# Antibody recognition of a DUF721 domain-containing protein

The target is a DUF721 domain-containing protein from a Saprospiraceae bacterium: MSKLFSSNEKTFKELMSELVKAPGIRRQYLKVVMKTTWEEEMGPLVVKYTKRLTINKGTLTVSVSSAPLRQELMFNKVKIIEMMNKAFGEELVKEVVIA

The starting Fv, with heavy (HC) and light (LC) chains each numbered sequentially: VH: DVQLQESGPSLVKPSQTLSLTCSVTGDSISSGKVSWIRKFPGNRLEYMGYVSSSGFSRYNPSLKSRISITRDTSKNQYYLDLNSVTTEDTATYYCANRFLDYWGQGTLVTVSA VL: DIVLTQSPATLSVTPGNSVSLSCRASQSVFDELHWYQQKSHESPRLLIKAADELVSGIPSRFSGSGSGTDFTLSINSVETEDFGMYFCQQQLIFSMTFGGGTKLEIK

Co-folded model of the target and the binder:
């Protein structure tokens, strides 16, 4: 798993809301929101086994090194979508792929 | 360190809405995420739900249609609303951070006619 | 819903003796099982996180073990301050439940 999230994500999120309107910053902002939300909401077990977390054209792809944990995440795709879109403030994630 | 404190009425009549406030102070690392838990007279704990810093909420399915957990970011306060209460909702109510390592002192709410 | 079943419901022990408290989950929760202590008139206190990680400031006489569905909280040489309620709690992904509790009391 990559470096863990910033411990001050509330302040970061507030600052980034002013910057999200700049086209060159939007992609970086969304990546940070995605990673911080995953690590804060899914808990240390899920974070420990998450190898990669990416989003492309509405598809959130989660690479997980534990087959039993992949199965649990597959049962929770709808909730993961809701969680991520709430964090983004818009309907960006349309589907989730657990690999 | 994070400090949490519950406030609200200690007595609520059946069919009313129980409304509580959790005021959070201290280190902001975990303060944007608040959980609500209650302890019934028989010493049973029930996890009620939480709200995250982004406003994402998860609720215990047993409370799904009656519960709302919200926040006011300008006041660093978190609110529990439980609708249509009955005497079965008499309990000590706690707020805590997302993963339950910091707890408030709890507040007893009695639901009685 | 993931059900956590704690046993025994009440455990009587003479101070100085050691005890083990059981928590069984209705499905695997991996190591996402946490233990809390609640003394009379106090808020719950986290003792063990992730099955076996002792929380800073908790006495080393407390330890946790297990994974999957079967978990144990052990107290080596119980002290009078240890009497009270003990709860297990799981937080697998979006599921969050407590066990029914074990009351530890003086024999």
């Amino acid at each position: 798993m990559s470096k863990l999230f910033s411990s001050n994500e509330k302040t970061f999120k507030e600052l980034m809301s002013e910057l999200v309107k700049a086209p060159g910053i939007r992609r970086q902002y969304l990546k940070v929101v995605m990673k911080t939300t995953w690590e804060e909401e899914m808990g240390p077990l899920v974070v420990k086994y998450t190898k990669r977390l990416t989003i492309n054209k509405g598809t959130l792809t989660v690479s997980v090194s534990s087959a039993p944990l992949r199965q649990e995440l597959m049962f929770n795709k709808v909730k993961i979508i809701e969680m991520m879109n709430k964090a983004f403030g818009e309907e960006l994630v349309k589907e989730v792929v657990i690999a | 360190d994070v400090q949490l404190q519950e406030s609200g009425p200690s007595l609520v009549k059946p069919s009313q809405t129980l409304s509580l406030t959790c005021s959070v102070t201290g280190d902001s690392i975990s303060s944007g995420k608040v959980s609500w838990i209650r302890k019934f007279p028989g010493n049973r704990l029930e996890y009620m739900g939480y709200v995250s810093s982004s406003g994402f909420s998860r609720y215990n399915p047993s409370l799904k249609s009656r519960i709302s957990i919200t926040r006011d970011t300008s006041k660093n306060q978190y609110y529990l609303d439980l609708n249509s209460v009955t005497t079965e909702d008499t309990a000590t109510y706690y707020c805590a951070n997302r993963f339950l390592d910091y707890w408030g002192q709890g507040t007893l709410v009695t639901v009685s006619a | 819903d993931i059900v956590l079943t704690q046993s025994p419901a009440t455990l009587s022990v003479t101070p100085g003796n050691s005890v083990s408290l059981s928590c069984r989950a209705s499905q695997s929760v991996f190591d996402e099982l946490h233990w809390y202590q609640q003394k009379s008139h106090e808020s719950p206190r986290l003792l063990i996180k992730a099955a076996d990680e002792l929380v800073s400031g908790i006495p080393s006489r407390f330890s946790g073990s297990g994974s999957g569905t079967d978990f144990t909280l052990s107290i080596n040489s119980v002290e009078t301050e240890d009497f009270g309620m003990y709860f297990c709690q799981q937080q697998l992904i979006f599921s969050m439940t407590f066990g029914g509790g074990t009351k530890l009391e003086i024999k």

All structures and binding outcomes here are computer predictions, not measurements.

## CDR-L3 and the heavy-chain loops

The first step combines HC S52N, LC I93M and LC F94L, and predicted binding is reduced. HC N52 gains a hydrogen bond to target E41, and LC M93 reaches target M42, V46 and L69 while leaving N76. However, LC L94 keeps M42 and K79 but loses the phenylalanine's packing against target N76, I80 and M83. The smaller side chain may underfill this patch, though its effect is not isolated. The starting design remains the parent sequence.

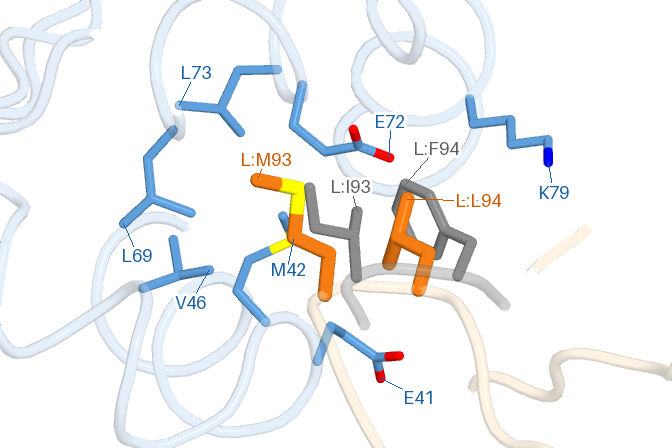
LC I93M and F94L near target M42, L73 and K79, with old side chains gray, new ones orange and target residues blue. Here and below, any dashes link polar atoms that lie close in one sampled model; the text follows the consensus of the predictions, so the two can differ.

HC S52H alone, in CDR-H2, leaves predicted binding unchanged. Serine only grazes target E41, whereas histidine packs against it and hydrogen-bonds to both E40 and E41. These bonds may merely replace ones the glutamates make with water. Serine stays.

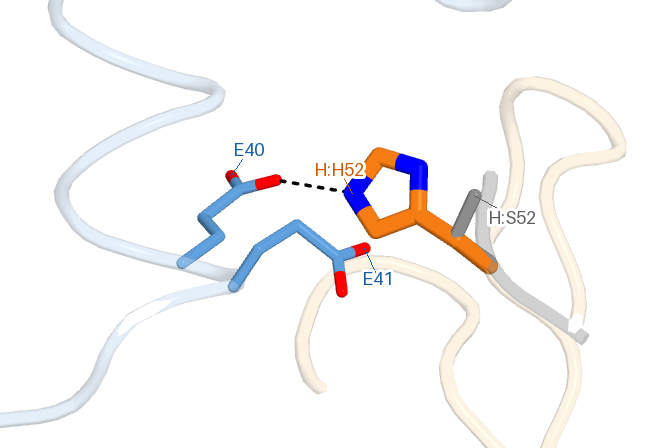
HC S52H beside target E40 and E41.

In CDR-H3, HC F99L is predicted to be harmless but no help, and is not kept. The phenylalanine rests on target G43, while leucine finds no steady partner. The ring appears dispensable, although new bonds from HC K33 and R98 to target E41 and E40 may compensate.

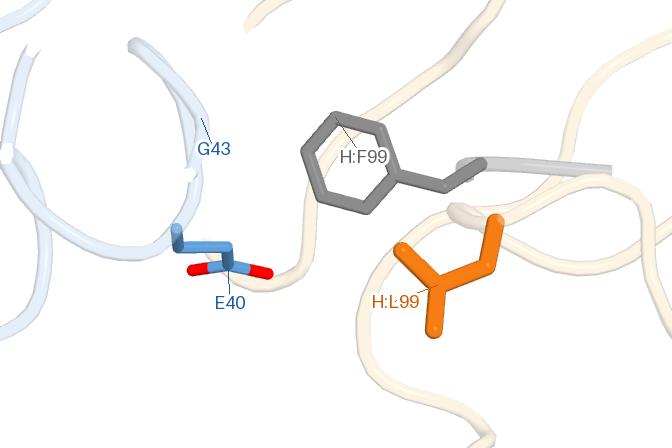
HC F99L near target E40 and G43.

With HC R98K, the modelled interaction is about as strong as before. Arginine forms a salt bridge and a backbone hydrogen bond with target E41; lysine only brushes E40. HC S53 gains a bond to E40, but other contacts lapse. Preserving the positive charge may be enough here. The parent sequence keeps arginine.

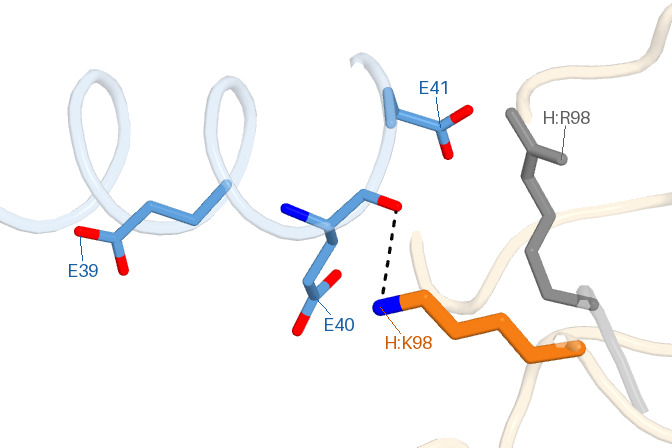
HC R98K beside target E39, E40 and E41.

## The light-chain surface and its heavy-chain neighbours

The next step joins HC S54G, LC F30Y and LC L92I, and predicted binding is sharply reduced. Glycine gives up the serine's packing on target A87. LC Y30 still covers target L45, P68 and L69 but leaves E72, and LC I92 moves from E72 to L45. Lost packing at both sites may contribute, and all three replacements are discarded.

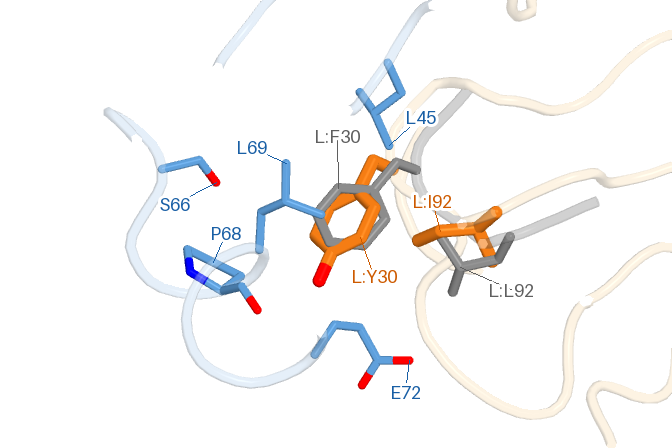
LC F30Y and L92I near target L45, P68, L69 and E72.

Together, HC F56K, LC L92R and LC F94N are predicted to be very harmful, and are also dropped. In the parent sequence, HC F56 lies against target E82, M83 and K86, LC L92 against E72, and LC F94 against a patch including M42, I80 and M83. The variant cannot be placed reliably, so its contacts are unknown. Exchanging these hydrophobic groups for charged or polar ones plausibly removes much of the interface's nonpolar core.

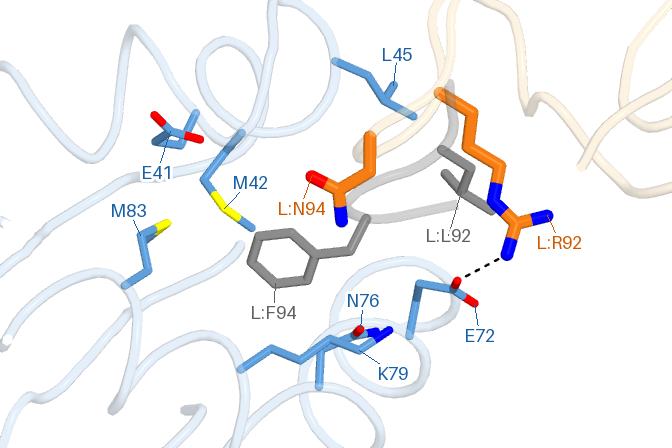
LC F94N and L92R with target M42, E72, N76 and M83.

HC F99R improves predicted binding and enters the parent sequence. The contacts do not explain this, since packing on target G43 disappears and arginine has no steady partner. Leucine gave no benefit here, so longer-range attraction to target E40 and E41 is a reasonable inference.

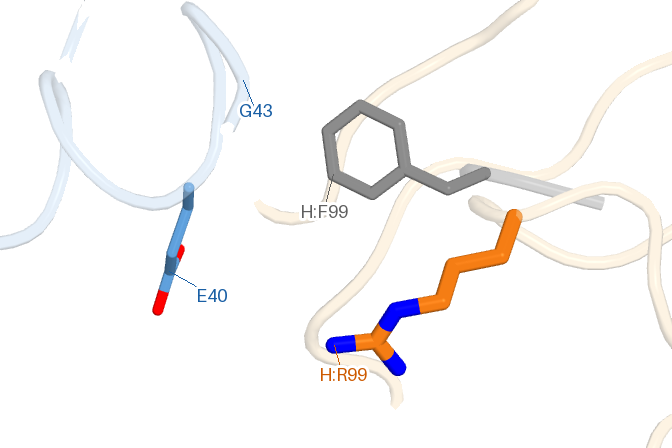
HC F99R near target E40 and G43.

After LC E32W, in CDR-L1, the modelled interaction gets much weaker. The starting glutamate packs against target L45 and hydrogen-bonds to its backbone. Tryptophan spreads over L45, V46 and L69 without that bond, while LC F30 loses target L45 and HC S54 loses target A87. The bulky ring probably disturbs the surrounding fit, and glutamate is retained.

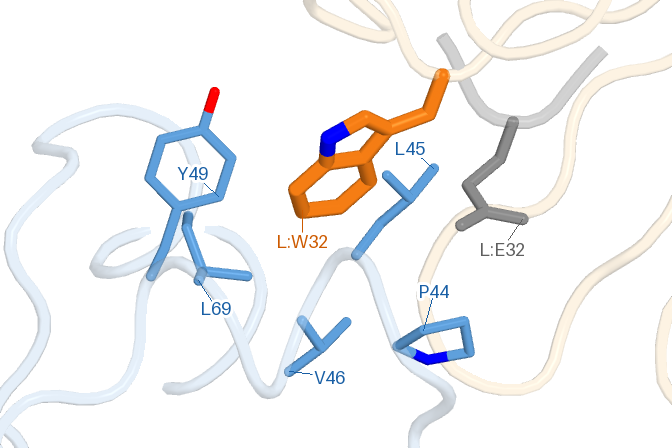
LC E32W against target L45, V46 and L69.

Combining HC S31R, HC R58N and LC L92F is predicted to be helpful, and all three are carried forward. HC R58 had a salt bridge to target E82 but sat close to the like-charged K79; neutral asparagine hydrogen-bonds to K79 instead. LC F92 keeps target E72 and adds L45 and L69, although LC F30 leaves L69. HC 31 has no steady contact before or after. Relieved repulsion and broader hydrophobic packing are both plausible causes.

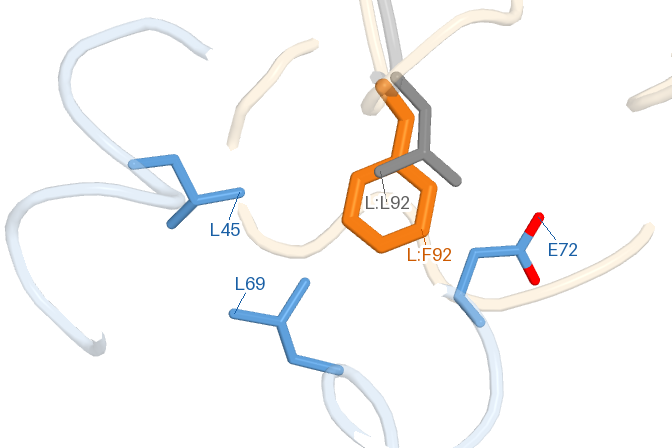
LC L92F beside target L45, L69 and E72.

With HC K33Q, LC F30L and LC D31E, the modelled interaction gets stronger, giving a new parent sequence. LC F30, by now lying on target L45 and Y49, becomes a leucine touching Y49, S66 and P68. Aspartate at LC 31 hardly reached target L45, whereas the longer glutamate packs against it and hydrogen-bonds to Y49. HC 33 only skims target E40 either way. Elsewhere, HC S53 bonds to target E40 and HC R99 to the E41 backbone, while LC F92 releases L45. A better CDR-L1 fit may contribute, but the replacements cannot be credited separately.

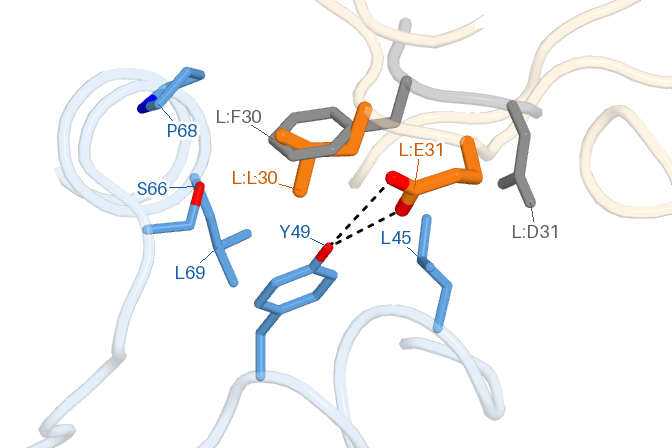
LC F30L and D31E near target L45, Y49, S66 and P68.

## CDR-H1 and CDR-H2

Predicted binding is unchanged by HC S30A, S52H and S57L, which are not adopted. HC 30 and 57 have no stable target contact in either form. HC S52 now hydrogen-bonds to target E41; histidine engages E40 as well, but HC S53 loses its own bond to E40, suggesting an even trade.

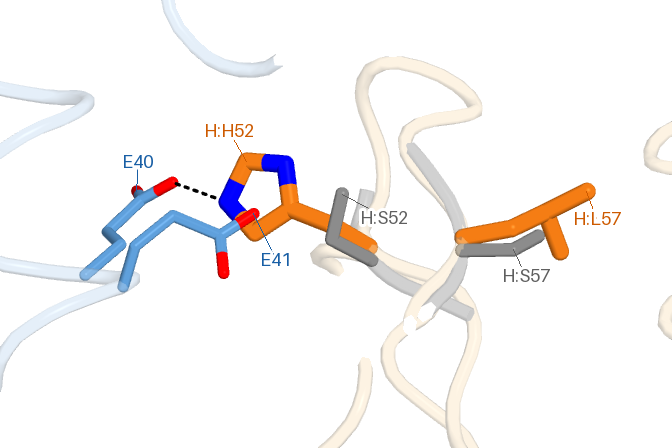
HC S52H and S57L, shown with target E40 and E41.

A step with HC V34S, HC S52H and LC V29I likewise makes no appreciable difference to predicted binding. HC 34 stays clear of the target, and either residue at LC 29 only grazes target L45. Histidine again takes over the bond to target E40 from HC S53. The parent sequence stands.

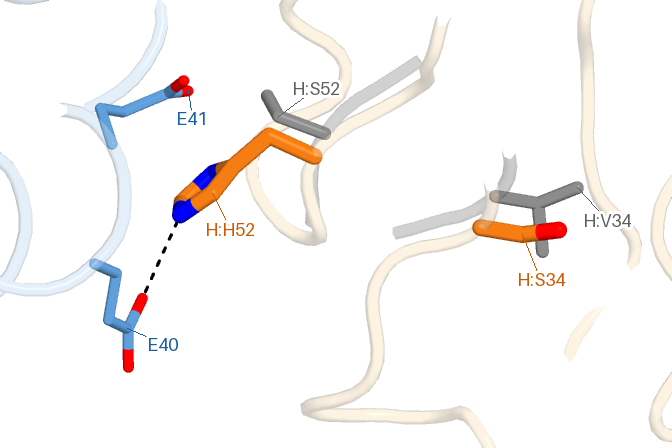
HC S52H and V34S, shown with target E40 and E41.

On its own, HC S30A is predicted to be harmless, with no gain, and is left out. Neither serine nor alanine touches the target steadily, so the hydroxyl seems to matter little.

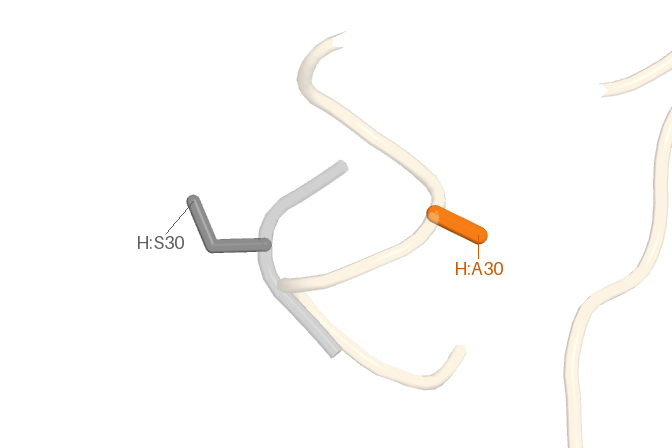
HC S30A, with the old binder laid onto the new pose and no target residue close enough to draw.

## CDR-H2 and the light-chain loops

HC S54D, LC L30R and LC E31F together reduce predicted binding and are set aside. HC D54 preserves the packing on target K86 and A87. LC R30, however, keeps P68 while losing target Y49 and S66, and LC F31 forfeits the hydrogen bond to Y49 and most of its contact with L45. LC Q27 and S28 also release target E72 and P68. This loosening of CDR-L1 is the likeliest cause.

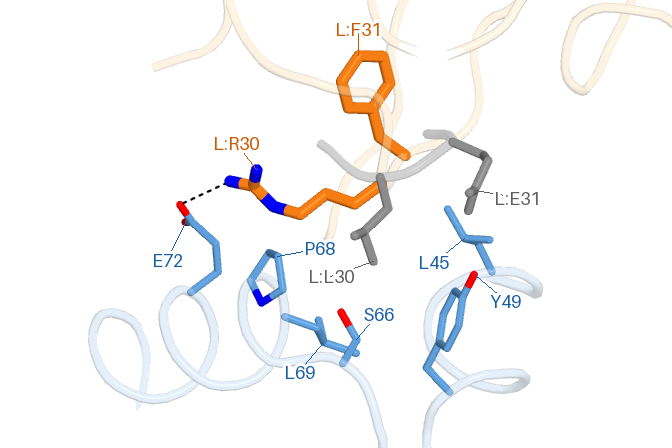
LC L30R and E31F near target L45, Y49, S66 and P68.

For HC S52H, S57L and D101L, the modelled interaction holds about level, and none is kept. HC 57 and 101 make no lasting contact before or after. Histidine once more adds a bond to target E40 as HC S53 loses one, and extra packing by HC F56 on target E41 and K79 brings no evident benefit.

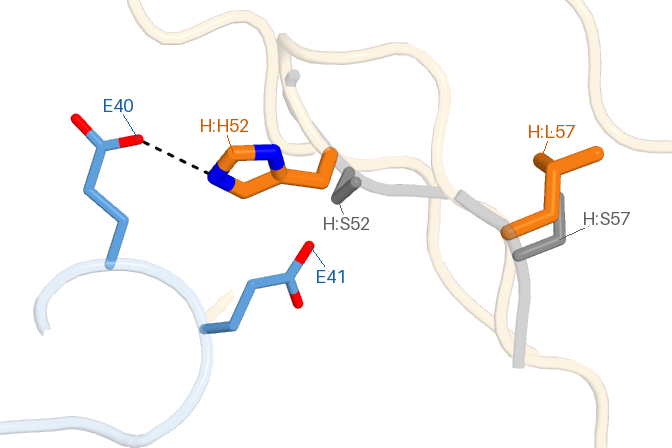
HC S52H and S57L, shown with target E40 and E41.

The combination of HC S54D, LC L30Y and LC I93W is predicted to be strongly harmful and is not retained. HC D54 still meets target K86 and A87. LC Y30 keeps target Y49, adds L45 and hydrogen-bonds to S66, but leaves P68. LC W93 gains target I80 while losing the isoleucine's contacts with L69 and E72. The whole pose shifts, and HC S52 and S53 lose their bonds to target E41 and E40. The larger rings may be prying the antibody out of position.

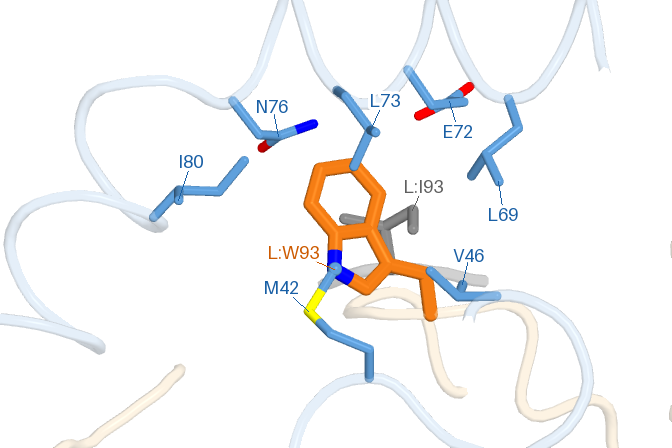
LC I93W among target M42, V46, L69, E72, L73 and I80.

## The assembled interface

The best design carries HC S31R, K33Q, R58N and F99R with LC F30L, D31E and L92F. Its interface is modelled with confidence, and its predicted binding is greatly improved over the start: VH: DVQLQESGPSLVKPSQTLSLTCSVTGDSISRGQVSWIRKFPGNRLEYMGYVSSSGFSNYNPSLKSRISITRDTSKNQYYLDLNSVTTEDTATYYCANRRLDYWGQGTLVTVSA VL: DIVLTQSPATLSVTPGNSVSLSCRASQSVLEELHWYQQKSHESPRLLIKAADELVSGIPSRFSGSGSGTDFTLSINSVETEDFGMYFCQQQFIFSMTFGGGTKLEIK

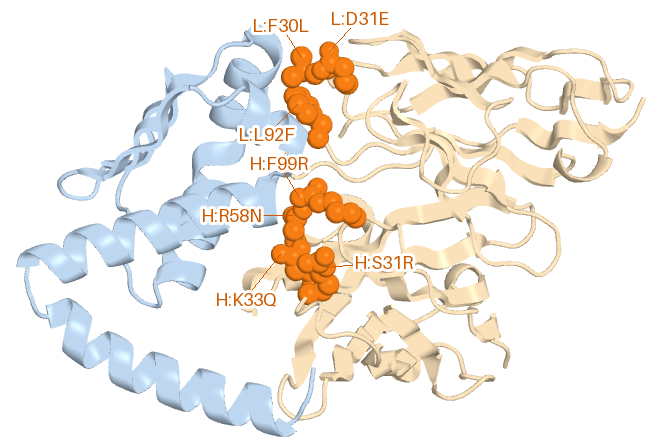
The final complex, with target pale blue, binder pale orange and side chains that differ from the start as orange spheres.

The predictions favor a hydrophobic core against the target's helices. LC F92 covers target L69 and E72, LC I93 fits among M42, V46, L69 and L73, and the rings of LC F94 and HC F56 meet the surface around M83. In CDR-L1, they favor leucine at 30, toward target Y49 and P68, and glutamates at 31 and 32 along L45.

Around target E40 and E41, they favor hydrogen-bond donors at HC Y50, S52 and S53 and positive charge at HC 98 and 99; histidine at HC 52 adds no predicted benefit. Near target K79, they favor a neutral partner such as HC N58.

The clearest replacement to avoid is tryptophan at LC 32. Smaller or polar substitutes for HC F56 and LC F94, tryptophan at LC 93, and tyrosine or arginine at LC 30 are also suspect, though each lowers predicted binding only as part of a combination.